Nanobody Swaps on the Surface of NusB

The surface this nanobody covers is an almost entirely helical patch of NusB, a transcription antitermination protein from Blochmanniella floridana. The patch mixes aliphatic and aromatic side chains with polar ones. Every structure and outcome here is an in silico prediction from a model, and none has been measured.

Target sequence: MKSITRRFARLCALQALYAWQLSKNDYTMISNYVIKIQNIQNFNISYFLTLYIGVIHTIKELNTLMIPYLSRGLKAIDYIEYSVLLIALFELTQCCDVPYKVVINEAIELAKIFGSEKSHKFINGVLDKIITEKLYKG

Starting nanobody: EVQLQASGGGLVQAGGSLRLSCAASRSTSEILYMGWYRQAPGKQRELVASIFDNGIRYYPDSVKGRFAISRDNAENTVYLQMNSLKPEDTAVYYCNTIDELVEEFWGQGTQVTVSS

Co-folded model of the target and the binder:
């Protein structure tokens, strides 16, 4: 149950982050739109808000983590790939109750649903390097 | 409608401490997010601490280790403990909330002034 509602919350957060990037609008208005479209029955709105708002508030720190692993920097990254990475890095750094293998798997699934044919390989490679080089401290 | 009352600001010497509080009026909607922001003259408003209803907290590097956010769910009150204050922490501090309907509310702000 927790994993199913969190998966849907990640999907909604991706859509909201993509829309936020394109519109540069109030993130609250975009959240309301996404929630209304998704029909709020059993929607994990708390986790959705955690991801969406959490990413926006920490975006500078998340960019700092990913930039060294993006060969052409942030300007060349696809908006979907960027949003998937943002969600995954937020979960890896801020959502300690989510195992890192789950974070990677969920990011790959989002990339397969919304990204281009090769997006999931790109996402997996970037996340693997960041986890190994920056986040693993044990 | 949620109304936010921020308090606890004032004048303090560098190295000192202040504790801000922000009380939210009761609402029919559950509050899912509470945050503290600050705005110095001529600068953009920036986040200094946040807490979600699941207990996840965030602090930017500029205040990490010096500021601590906490929440009293029974009183719908969020606190910001500010230690080792520096002159660059001088700003108007605002609290905000976001409820389960994704409605955002802001307090009026409280002035914090840190003298060198």
């Amino acid at each position: 149950m927790k994993s199913i509602t969190r998966r849907f919350a990640r999907l909604c957060a991706l859509q909201a982050l993509y829309a936020w990037q394109l519109s540069k609008n109030d993130y609250t208005m975009i959240s309301n739109y996404v929630i209304k479209i998704q029909n709020i029955q059993n929607f994990n709105i708390s986790y959705f808000l955690t991801l969406y708002i959490g990413v926006i508030h920490t975006i500078k720190e998340l960019n700092t983590l990913m930039i060294p692993y993006l060969s052409r920097g942030l300007k060349a990254i696809d908006y979907i790939e960027y949003s998937v990475l943002l969600i995954a890095l937020f979960e890896l750094t801020q959502c300690c109750d989510v195992p890192y293998k789950v974070v990677i798997n969920e990011a790959i699934e989002l990339a397969k649903i919304f990204g281009s044919e090769k997006s999931h390989k790109f996402i997996n490679g970037v996340l693997d390097k960041i986890i190994t080089e920056k986040l693993y401290k044990g | 409608e949620v109304q936010l009352q921020a308090s606890g600001g004032g004048l303090v010497q560098a190295g000192g401490s202040l504790r801000l509080s922000c009380a939210a009026s009761r609402s029919t909607s559950e509050i899912l997010y509470m945050g503290w922001y600050r705005q110095a003259p001529g600068k953009q408003r920036e986040l200094v601490a946040s807490i979600f209803d699941n207990g996840i907290r965030y602090y930017p590097d500029s205040v990490k280790g010096r500021f601590a956010i906490s929440r009293d769910n029974a009183e719908n009150t969020v606190y910001l403990q500010m230690n080792s204050l520096k002159p660059e922490d001088t700003a108007v501090y605002y609290c905000n909330t976001i409820d389960e309907l994704v409605e955002e509310f802001w307090g009026q702000g409280t002035q914090v002034t840190v003298s060198s």

Residues are numbered sequentially along each chain, with no antibody numbering scheme. Each candidate is made from the best design so far, called the incumbent, and compared with it. The first incumbent is the starting nanobody, which the model cannot place on the target with confidence.

1. Q: What happens when binder phenylalanine 52, in CDR2, is swapped to tyrosine?

A: Predicted affinity is lower. The swap adds a hydroxyl to the ring, but neither version has a reliable pose, so no contact can explain the drop. Phe52 stays.

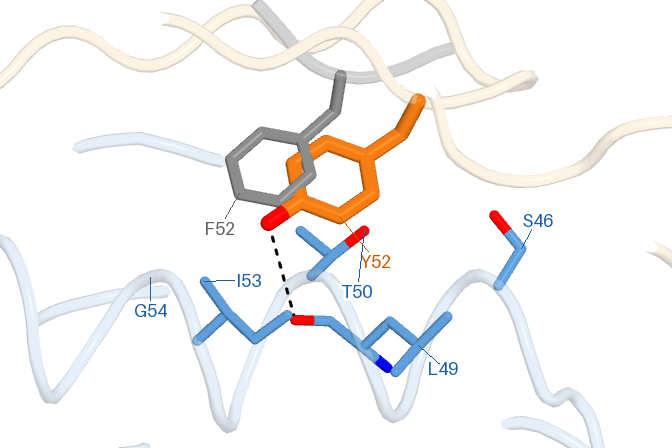
Phenylalanine 52 to tyrosine near target Leu49, Thr50 and Ile53, with the old side chain gray, the new one orange and target residues blue. In every panel, a dashed line is a polar contact in that particular model; the description keeps to bonds found in a majority of the models.

2. Q: Suppose the binder takes aspartate 53 to arginine and asparagine 54 to serine in CDR2, plus aspartate 99 to valine in CDR3. How does it fare?

A: The combination is expected to hurt. It removes two negative charges, adds a positive one and shortens a polar side chain. With the placement still uncertain, no single swap can be blamed, and all three are dropped.

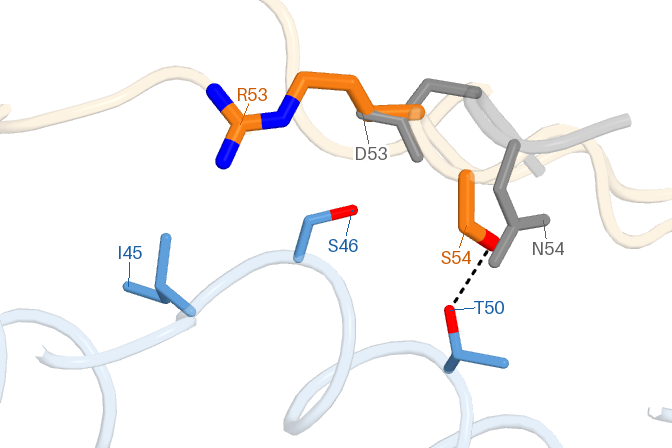
Aspartate 53 to arginine and asparagine 54 to serine, with target Ile45, Ser46 and Thr50.

3. Q: What does binder glutamate 30 to lysine, a charge reversal in CDR1, do?

A: The modelled interaction gets stronger, and this candidate becomes the incumbent. The binder now settles into a pose, yet Lys30 makes no lasting contact with the target. The benefit may come indirectly, through overall charge or loop shape.

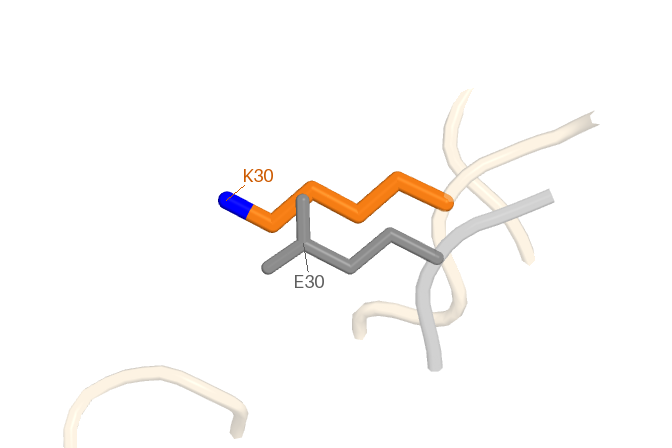
Glutamate 30 to lysine, with no target residue close enough to draw.

4. Q: What follows from three binder swaps together: leucine 32 to tyrosine in CDR1, tyrosine 58 to leucine in CDR2 and leucine 101 to tyrosine in CDR3?

A: Predicted affinity is higher, and all three are carried forward. Binder Tyr58 lay against target His57 and Thr58 and hydrogen bonded to target Glu61. Leu58 gives up that bond, but its nonpolar side chain also reaches target Gly54 and Phe90, and a backbone hydrogen bond links it to His57. Nearby, binder Ser50 gains a hydrogen bond to His57, binder Pro60 replaces binder Tyr33 against that ring, and binder Lys64 forms a salt bridge with target Glu61.

Binder Tyr32 keeps the leucine's contacts with target Ile45 and Ser46 but loses Leu49. Binder Leu101 only grazed target Asn32, and Tyr101 has no stable partner. The new fit around position 58 is a plausible source of the gain, though this candidate cannot separate the swaps.

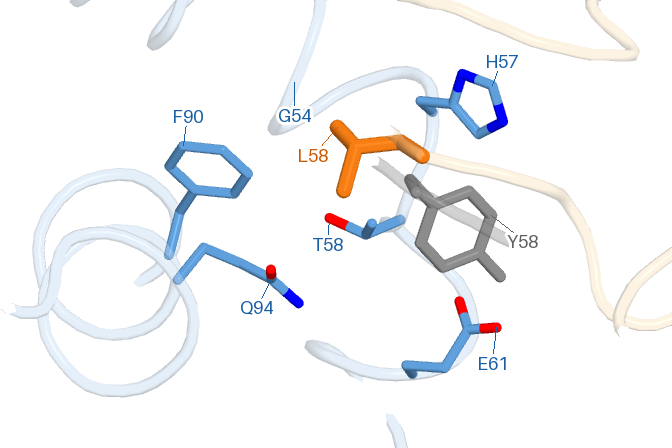
Tyrosine 58 to leucine among target Gly54, His57, Thr58, Glu61, Phe90 and Gln94.

5. Q: How does the binder respond to tyrosine 59 to phenylalanine in CDR2?

A: Predicted affinity is about the same, so the incumbent stands. Tyr59 just brushes target His57, and Phe59 makes no steady contact. Binder Tyr33 takes over packing on His57 from binder Leu58 and Pro60. The hydroxyl at this peripheral position seems to matter little.

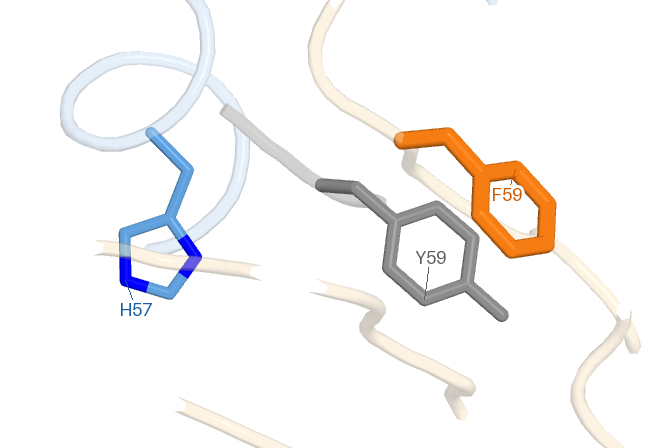
Tyrosine 59 to phenylalanine beside target His57.

6. Q: What is the effect of binder isoleucine 98 to methionine in CDR3?

A: The modelled interaction gets weaker, and Ile98 is kept. Both side chains rest on target Leu49, but the pose shifts. Target His57 loses its hydrogen bond from binder Ser50 and its packing with Leu58 and Pro60, gaining instead packing with binder Tyr33 and a hydrogen bond from Tyr37. Branched isoleucine may seat the binder better than the longer, more flexible methionine.

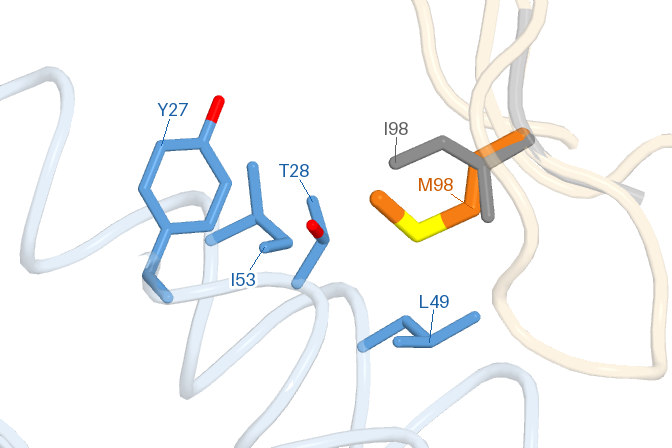
Isoleucine 98 to methionine with target Tyr27, Thr28, Leu49 and Ile53, the old binder laid onto the new pose.

7. Q: What if binder tyrosine 32 to leucine is combined with isoleucine 56 to valine in CDR2 and glutamate 103 to arginine in CDR3?

A: Together they are expected to hurt, and none is kept. Leu32 regains target Leu49. Val56 packs against target Thr50, whereas Ile56 lightly touched Thr50, Gln94 and Cys95. Position 103 has no steady partner with either charge. Binder Asn54 gains a hydrogen bond to target Thr50, but target His57 again loses binder Ser50, Leu58 and Pro60. Those losses may outweigh the gains, though which swap causes them is unknown.

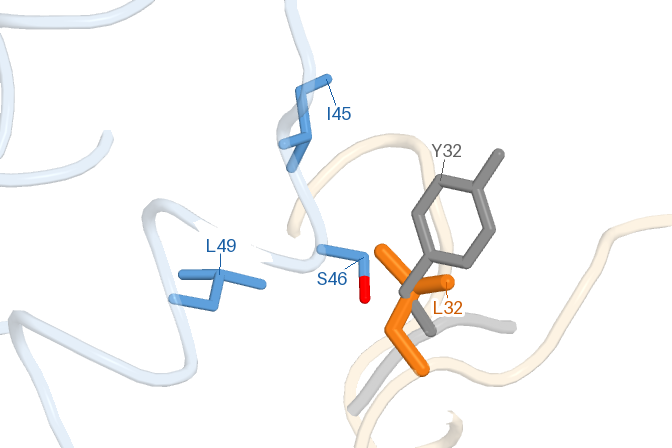
Tyrosine 32 to leucine with target Ile45, Ser46 and Leu49.

8. Q: Where does binder leucine 58 to serine lead?

A: Predicted affinity is much lower, so Leu58 stays. The leucine covers target Gly54, His57, Thr58 and Phe90, and with serine the model no longer finds a dependable pose. A small polar side chain probably leaves this partly hydrophobic surface unfilled.

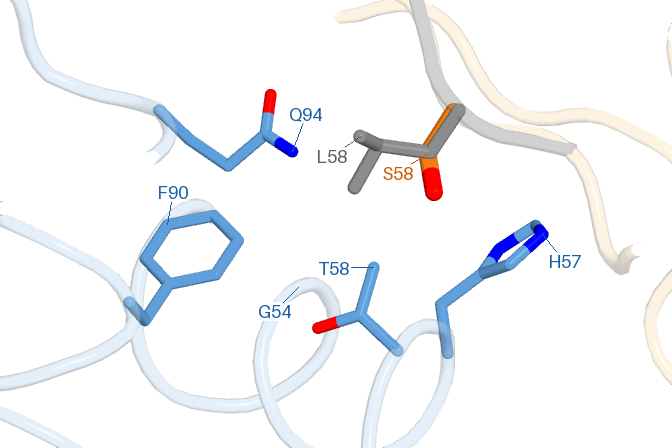
Leucine 58 to serine with target Gly54, His57, Thr58, Phe90 and Gln94, the variant laid onto the earlier design's pose.

9. Q: How does binder phenylalanine 52 to histidine compare with the incumbent?

A: The modelled interaction gets far weaker, and the swap is dropped. Phe52 lies on target Leu49, Thr50 and Ile53, while the His52 candidate cannot be placed confidently. Tyrosine also fared worse here, in the starting design, which suggests that this greasy stretch of helix prefers a ring without polar groups.

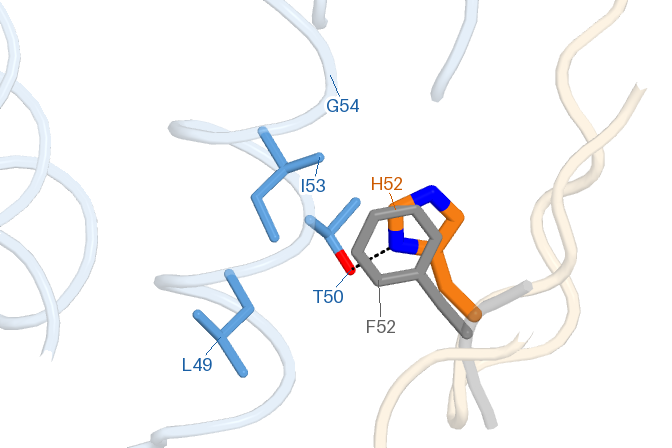
Phenylalanine 52 to histidine with target Leu49, Thr50, Ile53 and Gly54.

10. Q: What comes of binder tyrosine 33 to valine in CDR1?

A: It is expected to help greatly, and this candidate is the new incumbent. Val33 packs on target Ile53 as the tyrosine did, but the pose moves. Binder Tyr37 now hydrogen bonds to target His57, binder Asn54 to target Thr50, and binder Asp61, by a backbone bond, to target Glu61. Binder Phe52 leaves target Leu49, and binder Leu58 and Pro60 leave His57. A compact side chain may let the binder settle where the bulky ring did not allow it.

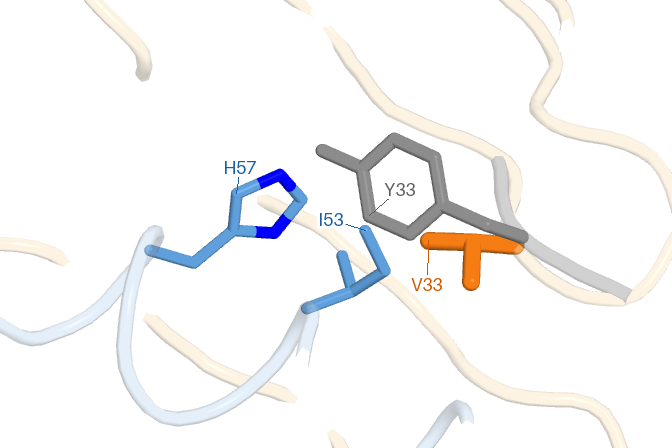
Tyrosine 33 to valine with target Ile53 and His57, the old binder laid onto the new pose.

11. Q: What does the reversion of binder tyrosine 101 to leucine do?

A: The modelled interaction is essentially unchanged, and Tyr101 remains. In the current pose the tyrosine packs against target Ile35 and Gln38. Leucine only skims these, along with target Ser31 and Val34, while binder Ile98 picks up target Tyr27. The position appears to tolerate either side chain.

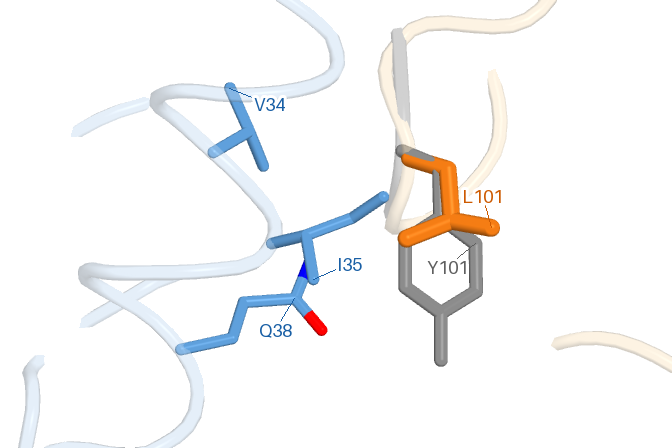
Tyrosine 101 to leucine with target Val34, Ile35 and Gln38.

12. Q: How does binder isoleucine 56 to alanine turn out?

A: Predicted affinity falls sharply, and Ile56 is retained. With alanine the pose becomes uncertain, although the isoleucine makes only glancing contact with target Thr50, Gln94 and Cys95. Such light contacts do not explain so large a loss. Perhaps the branched side chain supports the shape of CDR2.

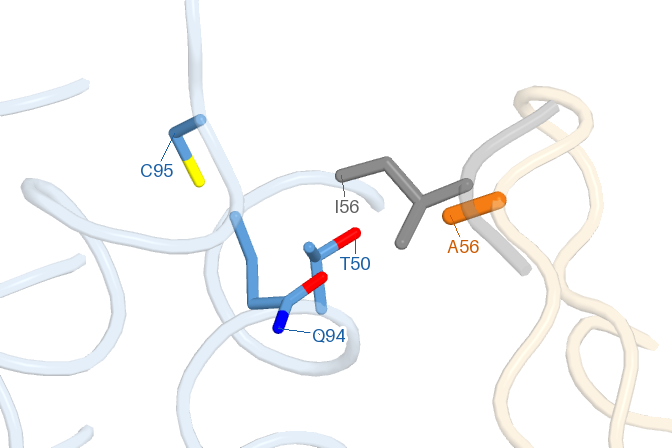
Isoleucine 56 to alanine with target Thr50, Gln94 and Cys95.

13. Q: What results from binder serine 50 to alanine in CDR2?

A: The swap is expected to hurt badly, so Ser50 stays. Its hydroxyl hydrogen bonds to target His57, which alanine can only brush. New packing of binder Ile98 on target Tyr27 and binder Glu104 on target Thr28 does not compensate. Since only a hydroxyl is removed, that bond is the likely reason serine is favored.

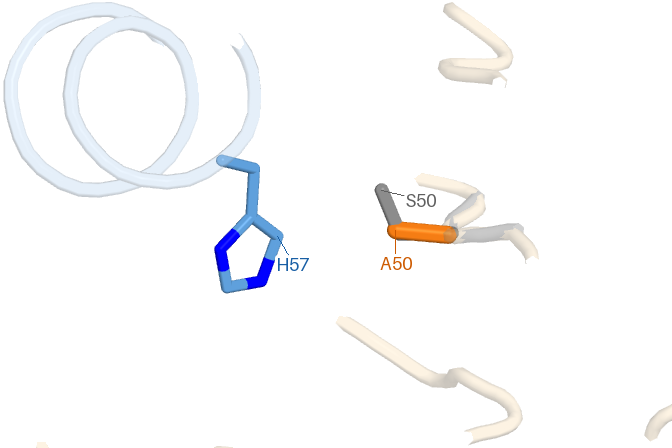
Serine 50 to alanine beside target His57.

14. Q: What about binder glutamate 104 to lysine in CDR3?

A: Predicted affinity holds about level, and the incumbent is unchanged. Either side chain packs against target Tyr27, though with lysine binder Tyr101 loses target Ile35. The contact probably uses the carbon stem the two residues share, making the sign of the charge unimportant.

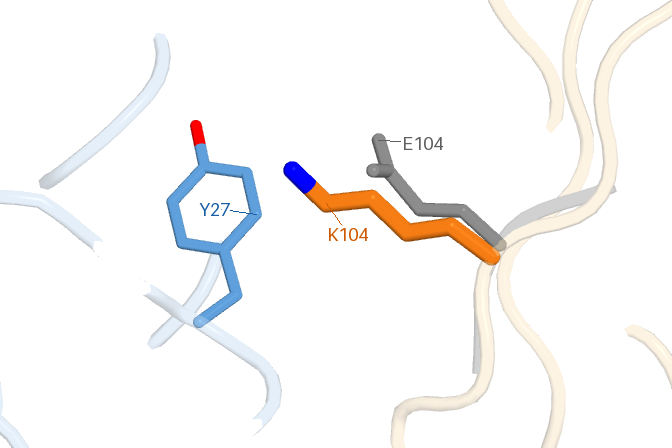
Glutamate 104 to lysine beside target Tyr27.

15. Q: How does the binder fare with valine 33 to isoleucine, isoleucine 56 to threonine and leucine 58 to isoleucine?

A: The modelled interaction gets much weaker, and all three are discarded. Ile33 still meets target Ile53, but binder Ile98 loses it. Thr56 grazes target Thr50 and Gln94 and no longer reaches Cys95. Ile58 keeps target Gly54, Thr58 and Phe90 while trading Gln94 for His57. Extra bulk at 33, polarity at 56 or altered branching at 58 could each contribute, and their effects cannot be separated.

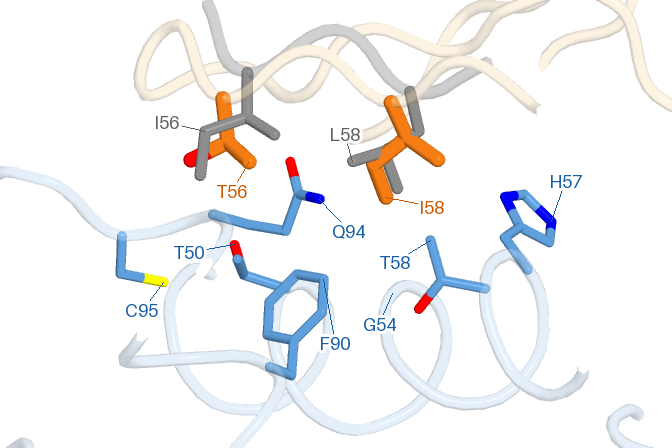
Leucine 58 to isoleucine and isoleucine 56 to threonine with target Thr50, Gly54, His57, Thr58, Phe90, Gln94 and Cys95.

The best design overall is candidate 10, which carries Lys30, Tyr32, Val33, Leu58 and Tyr101. It has a confidently modelled interface and a predicted affinity far above that of the start.

Final nanobody: EVQLQASGGGLVQAGGSLRLSCAASRSTSKIYVMGWYRQAPGKQRELVASIFDNGIRLYPDSVKGRFAISRDNAENTVYLQMNSLKPEDTAVYYCNTIDEYVEEFWGQGTQVTVSS

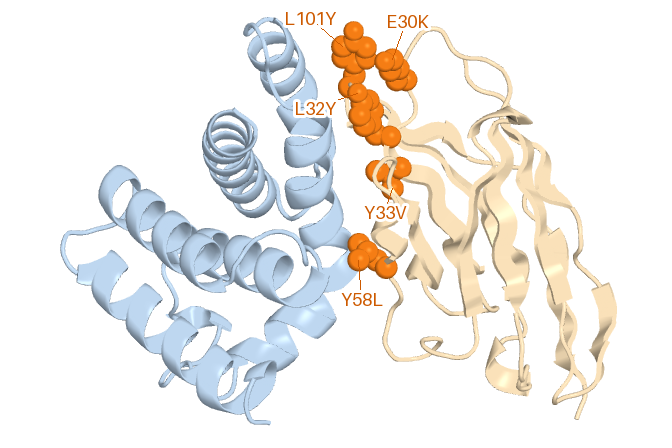
The final complex, with the target pale blue, the binder pale orange and side chains that differ from the start as orange spheres.

The predictions favor a binder that fits closely along the target helix bearing Thr50, Ile53, Gly54 and His57. They favor a nonpolar ring at binder 52, compact valine at 33 and isoleucine at 98, all against target Ile53, with leucine at binder 58 covering target Gly54, Thr58, Phe90 and Gln94. Target His57 is best served by a hydroxyl at binder 50, joined in the final model by binder Tyr37. Binder Asp53 and Asn54 add hydrogen bonds to target Ser46 and Thr50, though neither was tested alone. Isoleucine is preferred at binder 56 despite its light contacts, and lysine over glutamate at 30.

Binder positions 59, 101 and 104 tolerate the alternatives tried. The predictions count against polar rings at binder 52, a bulky tyrosine at 33, methionine at 98, very small side chains at 56 or 58, and removing the hydroxyl at 50.